Student: The target is ribosome-binding factor A from Caldicellulosiruptor bescii: MQFERSDRVSEEIKKELSDIIQHDLKDPRLCAELISIVKVNMSKDLRHAKVYVSIFDKDKEKVETTMKALENAKPYIRREISRRISLRFTPEITFELDDSIEYGARISQILNQLNIPKEDENIEESEGEEEN

The starting antibody Fv is: VH: QVQLTESGPGLVAPSQSLSITCTVSGFSLIDYIVHWVRQPPGKGLEWLVVIFSFGKEEYNSALKSRLSISKDNSKSQVFLKMNSLQTDDTAMYYCARDAAMAYWGQGTTLTVSS VL: DIELTQSPATLSVTPGDSVSLSCRASQSVSNDLHWYQQKSHESPRLLIKYATELESGIPSRFSGSGSGTDFTLSINSVETEDFGMYFCQQDLGASFTFGGGTKLEIK

Backbone model:
């Protein structure tokens, strides 16, 4: 039961974070070509949310700038999550960059269909793998 | 070390405008949110306005028509402007950082009097 | 706007007493409720953030509890340096409203 509850909250946070990033932040420093929320891992006590973010851009500096902008927006993001999702405690949010091979393969497939050049041939495994 | 320092005109006549500056050091304004809060003599704290790290502004609804906030990230300065001053705008004006306001300036006194 | 009602308005105590200060929100603020102390002629000082988290450098005799609409600041064994004003403040709504304050004074 508690495992199922944290999974449902994780999915709700993922949906709301995606909307906040796409529509609310309006920060020119969110400058990477593609930004996606891959996964949200909630702790069992619902106090911590680890957010895995996939950022695609040929320019590595744009990836770093985008991550920094997400970190700097945490106070706003936290308030928006608290307003949109009824939780007893608003979880502490940690952003981690996810370079999983599977996600990279999907992006490469989409780029091939659109005839858009790839920048990076080697994709490292994500370190944010789940242990629960 | 984090510091915030308010500066302003001290004394202003009714119906005029206030312009006060919060100068910050020890952090960058692109990374943190900053509030303005005031306290009339002998009274409680009244939140006025916040500017978020990415530039979004949120205002006390009762005062919104008279307030504006802006910042210059390169000069490490946050600006408060308030129009149509009345004697009951007499207060200590503070700037503060973070959502849970962990860092406060010393405040600057504004007196609105003829 | 979310209104915060603090009670009592004034609390007179002897050093060594234990006290509780109340903050009630007009609608749920989750745990987005903070407590501040303000001594005469000083800037406010953050004591408790997010309802229960003690700020670094604050004595452990201070603690916070509650969530939703009802919040309490507790001081175990009041010391003479604790007299002053106490404010709650929420940051969930569109504003960052403060409560009206509780004055803690010597009996």
């Amino acid at each position: 039961m508690q495992f199922e509850r944290s999974d449902r909250v994780s999915e709700e946070i993922k949906k709301e974070l995606s909307d906040i990033i796409q529509h609310d932040l309006k920060d020119p420093r969110l400058c990477a070509e593609l930004i996606s929320i891959v996964k949200v891992n909630m702790s069992k006590d619902l106090r911590h949310a680890k957010v895995y973010v996939s950022i695609f851009d040929k320019d590595k500096e744009k990836v770093e700038t985008t991550m920094k902008a997400l970190e700097n927006a945490k106070p706003y993001i936290r308030r928006e999550i608290s307003r949109r999702i009824s939780l007893r405690f608003t979880p502490e949010i940690t952003f981690e960059l996810d370079d999983s091979i599977e996600y990279g393969a999907r992006i490469s497939q989409i780029l091939n269909q659109l005839n858009i050049p790839k920048e990076d041939e080697n994709i490292e495994e994500s370190e944010g793998e789940e242990e629960n | 070390q984090v510091q915030l320092t308010e500066s302003g005109p001290g004394l202003v006549a009714p119906s005029q405008s206030l312009s006060i500056t919060c100068t910050v050091s020890g952090f960058s304004l692109i990374d943190y949110i900053v509030h303005w809060v005031r306290q009339p003599p002998g009274k409680g704290l009244e939140w006025l306005v916040v500017i978020f790290s990415f530039g979004k502004e949120e205002y006390n609804s009762a005062l919104k028509s008279r307030l504006s906030i802006s910042k210059d990230n390169s000069k490490s300065q946050v600006f408060l402007k308030m129009n149509s001053l009345q004697t009951d705008d007499t207060a200590m004006y503070y700037c503060a950082r973070d959502a849970a306001m962990a860092y406060w300036g010393q405040g600057t006194t504004l007196t609105v009097s003829s | 706007d979310i209104e915060l009602t603090q009670s009592p308005a004034t609390l007179s105590v002897t050093p060594g007493d234990s006290v509780s200060l109340s903050c009630r929100a007009s609608q749920s603020v989750s745990n987005d409720l903070h407590w501040y102390q303000q001594k005469s002629h000083e800037s406010p000082r953050l004591l408790i953030k997010y309802a229960t988290e003690l700020e670094s450098g604050i004595p452990s005799r201070f603690s916070g509890s509650g969530s939703g609409t009802d919040f309490t600041l507790s001081i175990n064994s009041v010391e003479t340096e604790d007299f002053g004003m106490y404010f709650c403040q929420q940051d969930l709504g569109a504003s960052f409203t403060f409560g009206g304050g509780t004055k803690l004074e010597i009996k």

Tutor: All the structures and binding effects we discuss are computed predictions, with no laboratory measurement behind them.

Student: Numbering each chain sequentially, round 1 is heavy D31T + light N31W + light G93W + light A94L. Heavy D31 rests against target N72 and hydrogen-bonds to it. Light N31 lies on target F89 and bonds to the T90 backbone, light G93 bonds through its backbone to R79, and light A94 grazes R79 and R83. What happens?

Tutor: The variant is predicted to bind far worse, and it has no reliable pose. The added bulk may crowd the interface, but no single substitution can be blamed. The starting design remains our template, the best so far.

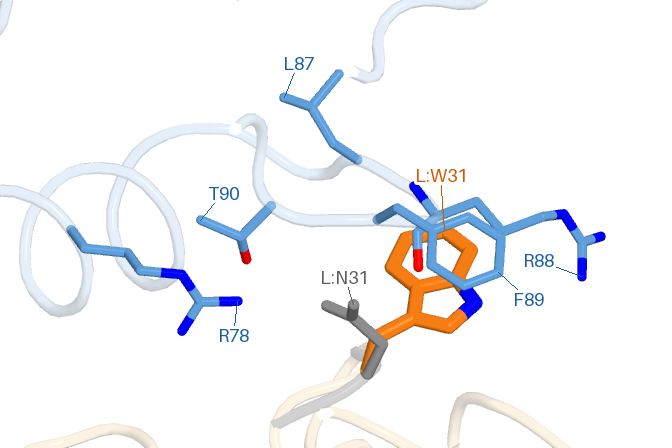
Light N31W, overlaid on the template's pose near target R78 and L87 to T90, with the old side chain gray, the new one orange and target residues blue. These views use one predicted model apiece and draw its polar contacts as dashes; the description keeps to bonds found in a majority of the models.

Student: Round 2 is light L92Y. The leucine, in CDR-L3, sits against target S82 and R83. How does tyrosine fare?

Tutor: It gives a much poorer predicted binder, with no dependable placement on the target. A rigid aromatic ring is probably too large to fit against this helix.

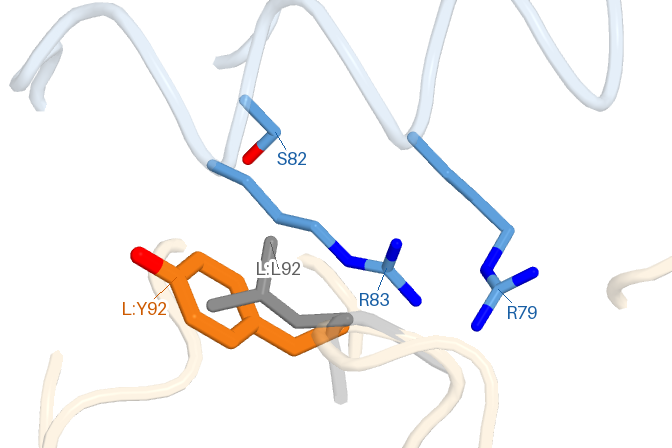
Light L92Y, overlaid on the template's pose beside target R79, S82 and R83.

Student: Round 3 is heavy F52L + heavy F54L + light S30Y + light G93I. In CDR-H2, F52 touches target Y76, while F54 contacts L25, D27 and Y76. Light S30 hydrogen-bonds to the target's L87 backbone, and light G93 has its backbone bond to R79. What is the result?

Tutor: Predicted binding is far worse, and the pose is uncertain. Aromatic packing on Y76 is removed while small light-chain residues grow. Either could hurt, and this round cannot separate them.

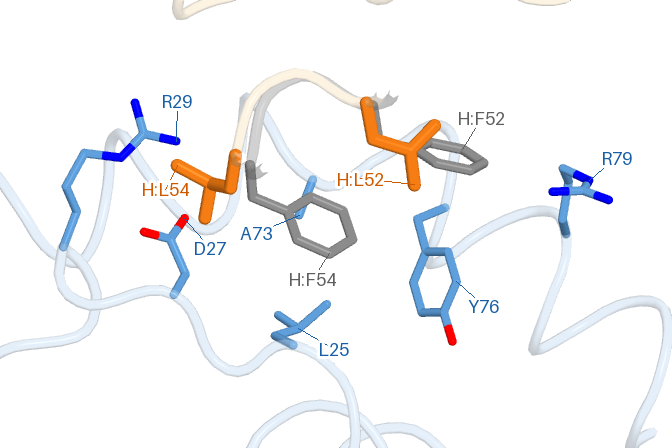
Heavy F52L and F54L, overlaid on the template's pose near target L25, D27, A73 and Y76.

Student: Round 4 is heavy D31E + heavy F54P + light N31K + light L92W. On the target, these positions meet N72, the patch around Y76, F89 and T90, and S82 and R83, respectively. How does it do?

Tutor: This is also a far poorer predicted binder, with no trustworthy pose. Proline could distort CDR-H2, lysine brings positive charge to an arginine-rich surface, and tryptophan is even larger than the tyrosine of round 2. All of these are only suspects.

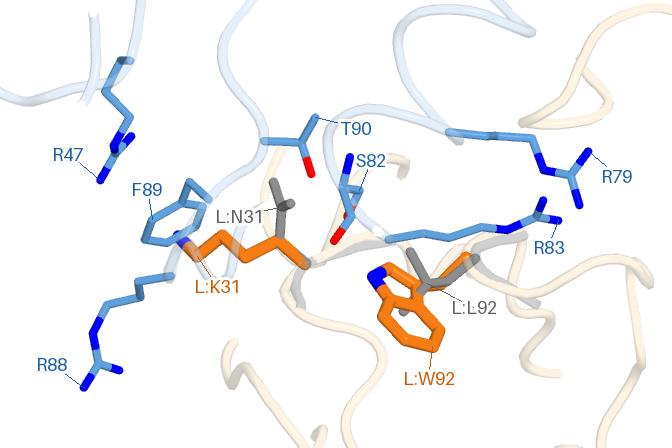
Light L92W and N31K, overlaid on the template's pose near target S82, R83, F89 and T90.

Student: Round 5 is light D91E. The aspartate hydrogen-bonds to target R79 through its backbone. What does a longer acid do?

Tutor: It is predicted to bind about as well, so the template stays. Glutamate keeps the charge and the backbone bond, which probably explains the tolerance. Elsewhere, heavy E58 now lies near the like charge of target E80.

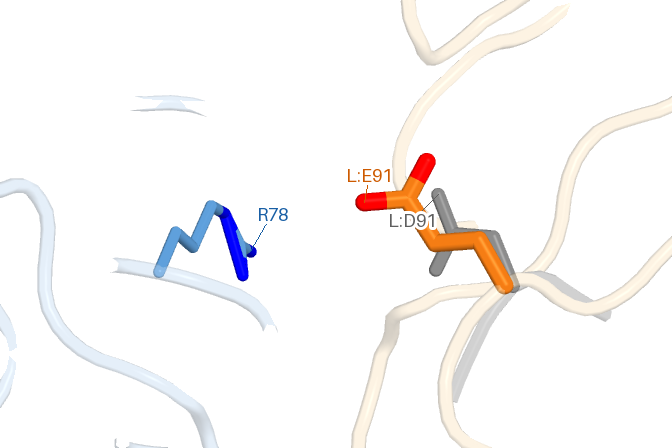
Light D91E, shown with target R78.

Student: Round 6 is heavy F54L alone, replacing the ring that lies against target L25, D27 and Y76. What comes of it?

Tutor: The variant is predicted to bind much worse, and its contacts cannot be assigned with confidence. Being hydrophobic seems insufficient here, since branched leucine lacks the broad, flat face of phenylalanine. This substitution could account for round 3, though that does not clear the others made with it.

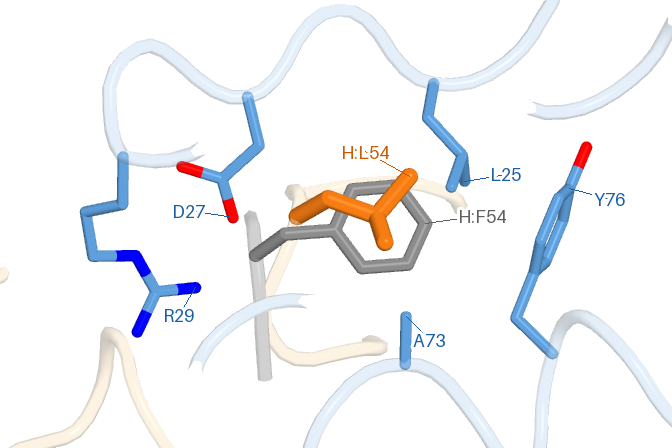
Heavy F54L among target L25, D27, R29, A73 and Y76.

Student: Round 7 is light G93R, at the glycine whose backbone bonds to target R79. How does it compare?

Tutor: It is a far poorer predicted binder and finds no convincing pose. Arginine would put bulk and positive charge beside target R79 and R83. The variants carrying tryptophan or isoleucine here also did badly, so space may matter as well as charge.

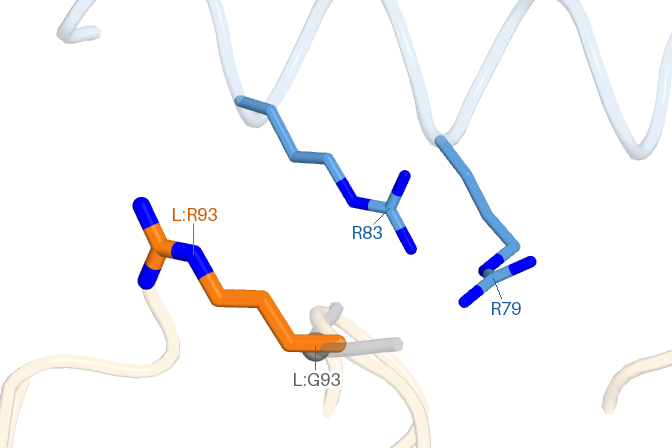
Light G93R, overlaid on the template's pose next to target R79 and R83.

Student: Round 8 is heavy F54Q, again at the ring contacting target L25, D27 and Y76. What about a polar side chain?

Tutor: Glutamine is predicted to bind far worse, with the pose unresolved. An amide might in principle hydrogen-bond to D27, but neither it nor leucine replaces the ring. That points to aromatic packing as the position's job.

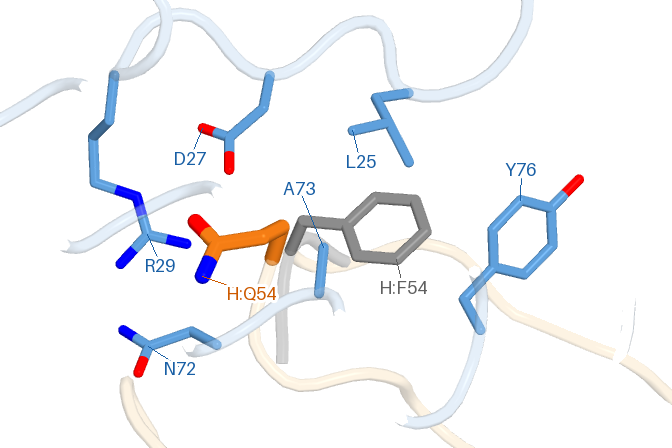
Heavy F54Q, overlaid on the template's pose near target L25, D27, A73 and Y76.

Student: Round 9 is heavy F54M + heavy E58D + light S30F + light F96R. Besides F54 at the target's Y76 patch and S30 at its L87 backbone, this involves heavy E58, which forms a salt bridge with R79, and light F96, which lies against R79. What is predicted?

Tutor: A much poorer binder, without a credible pose. Losing the F54 ring may be enough. The shorter acid may also struggle to reach target R79, and the new arginine could repel it, but neither effect is isolated.

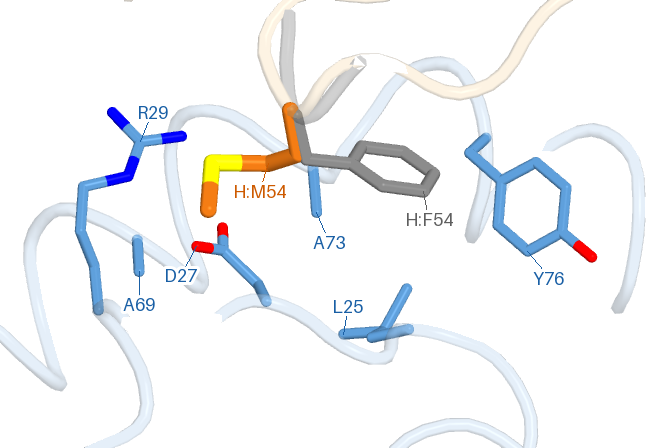
Heavy F54M, overlaid on the template's pose near target L25, D27, A73 and Y76.

Student: Round 10 is heavy I33V + light Y50L + light L92G + light S95V. Heavy I33 just brushes target P75. Light Y50 rests on target R78, L92 on S82 and R83, and S95 only skims R79. Where does this land?

Tutor: It is predicted to bind far worse, and no pose is reliable. An aromatic ring can lie favorably along arginine, so losing Y50 may be costly, and glycine may loosen CDR-L3. The individual contributions are unknown.

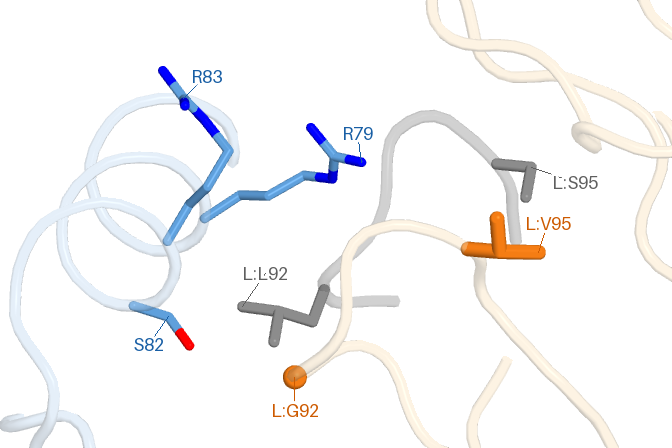
Light L92G and S95V beside target R79, S82 and R83.

Student: Round 11 is light S30N. This CDR-L1 serine hydrogen-bonds to the backbone of target L87. What does asparagine do?

Tutor: It makes a better predicted binder and becomes the template. N30 hydrogen-bonds to target T90 in place of L87. Light D32 also gains a bond to T90, while heavy I33 settles against target P75 and heavy F54 against A73. The amide reaches further and can both donate and accept hydrogen bonds, which may seat the whole Fv more snugly.

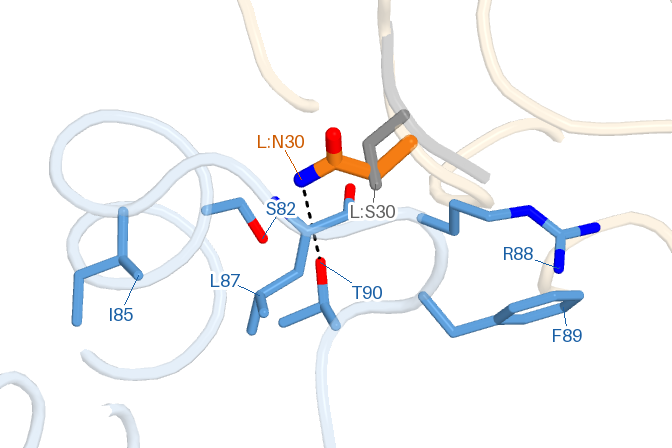
Light S30N with target S82, I85, L87, R88, F89 and T90.

Student: Round 12 is heavy D31L. The aspartate, in CDR-H1, touches target N72 and hydrogen-bonds to it. How does leucine compare?

Tutor: The variant is a far poorer predicted binder than the new template. Leucine hardly reaches N72, and its side chain cannot hydrogen-bond. Light N30 picks up contact with target R88 and F89, but light D32 loses its bond to S82, and the light L92 and G93 backbones lose theirs to R83. Removing a polar anchor apparently shifts the fit across both chains.

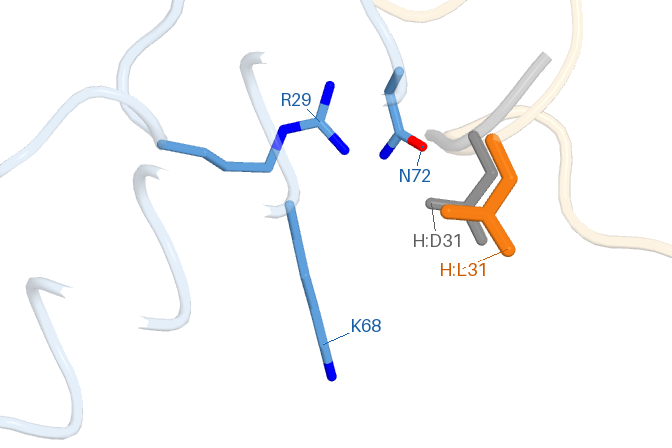
Heavy D31L near target R29, K68 and N72.

Student: Round 13 is light F96W, at the CDR-L3 ring lying against target R79. What is the outcome?

Tutor: Tryptophan is predicted to bind better, so it joins light S30N in the template. It still rests on R79, and light N31 gains a hydrogen bond to target R78. The larger side chain may cover the arginine more fully, though the contacts do not establish that.

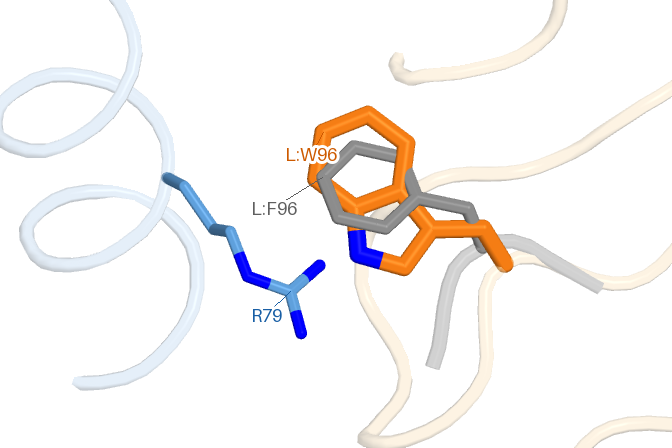
Light F96W beside target R79.

Student: Round 14 is light D32K. The aspartate makes a salt bridge with target R78 and hydrogen-bonds to S82 and, since round 11, T90. What follows from reversing the charge?

Tutor: A far poorer predicted binder, with no settled pose. Lysine would face R78 with a like charge and cannot accept hydrogen bonds as the carboxylate does, which probably undoes this polar network. The template keeps D32.

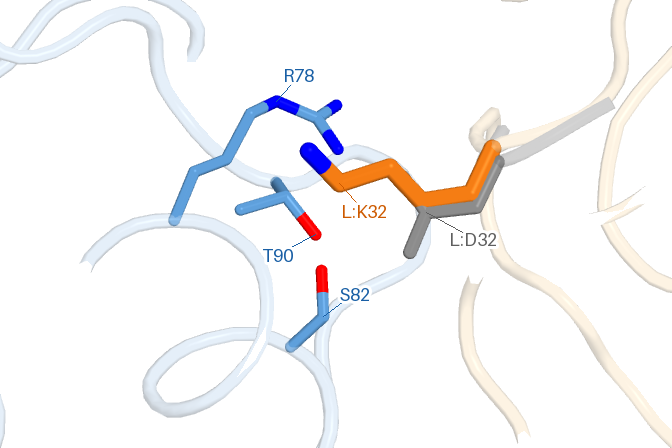
Light D32K, overlaid on the template's pose near target R78, S82 and T90.

Student: Round 15 is heavy F52Y + light S28G + light L92S + light W96M. Heavy F52 lies on target Y76, and light S28 has no consistent target contact. Light L92 touches target S82 and bonds through its backbone to R83, while light W96 rests on R79. How does the combination do?

Tutor: It is predicted to bind better and becomes the template. Heavy Y52 keeps Y76, adds contact with target P75 and hydrogen-bonds to R79. Light S92 bonds to both the side chain and backbone of target S82, M96 still lies against R79, and G28 stays out of contact.

Light N30 now also touches target L87 and bonds to the I85 and L87 backbones. Heavy I30 loses its backbone bond to target R29, heavy D31 its packing on N72, and light S67 its contact with F89. The new hydroxyls at heavy 52 and light 92 plausibly help, but the gain belongs to the group.

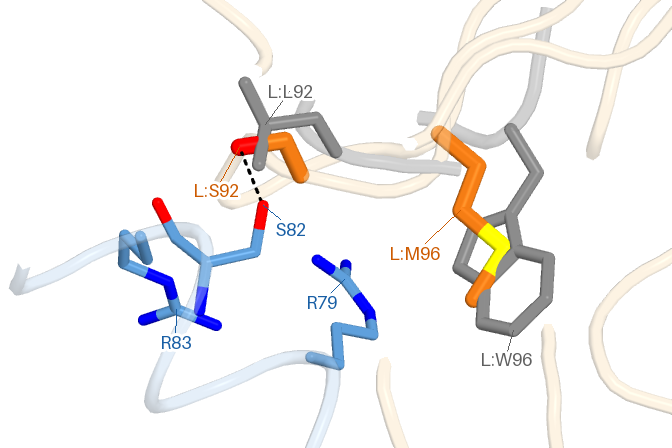
Light L92S and W96M beside target R79, S82 and R83.

Student: Which design is best overall?

Tutor: The one from round 15. Relative to the start it carries heavy F52Y + light S28G + light S30N + light L92S + light F96M. It is a far better predicted binder, and its interface is modelled with confidence.

Its sequence is: VH: QVQLTESGPGLVAPSQSLSITCTVSGFSLIDYIVHWVRQPPGKGLEWLVVIYSFGKEEYNSALKSRLSISKDNSKSQVFLKMNSLQTDDTAMYYCARDAAMAYWGQGTTLTVSS VL: DIELTQSPATLSVTPGDSVSLSCRASQGVNNDLHWYQQKSHESPRLLIKYATELESGIPSRFSGSGSGTDFTLSINSVETEDFGMYFCQQDSGASMTFGGGTKLEIK

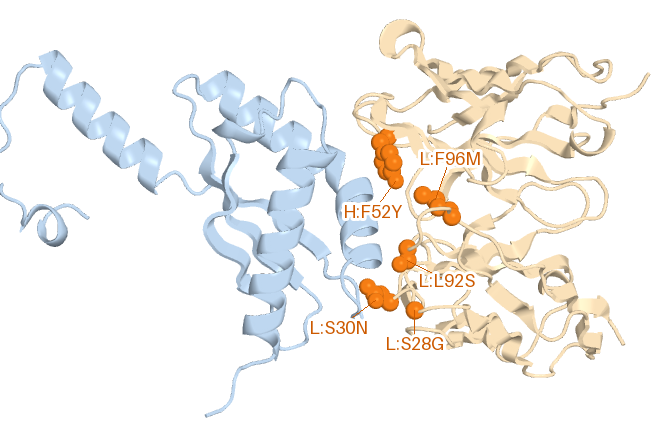
The whole final complex, with the target pale blue, the binder pale orange and side chains that differ from the start as orange spheres.

Student: What does this target want from a binder?

Tutor: The predictions favor aromatic rings around target Y76: phenylalanine at heavy 54 and, in the best design, tyrosine at heavy 52. They favor acids facing the target's arginines, with light D32 at R78 and heavy E58 at R79 and R83, although E58 is never changed alone. Light Y50 also rests on R78, and light 96 suits a sizable uncharged side chain against R79.

Compact polar residues supply much of the rest: heavy D31 at target N72, light N30 and N31 along the loop from I85 to T90, and light S92 at S82. Glycine at light 93 appears to let the backbone approach R79, while light 91 tolerates either acid.

The predictions argue against leucine at heavy 31, losing the ring at heavy 54, aromatic bulk at light 92, and positive charge at light 32 or 93. Large rings at light 30 and 31 are suspect too, but appear only alongside other substitutions.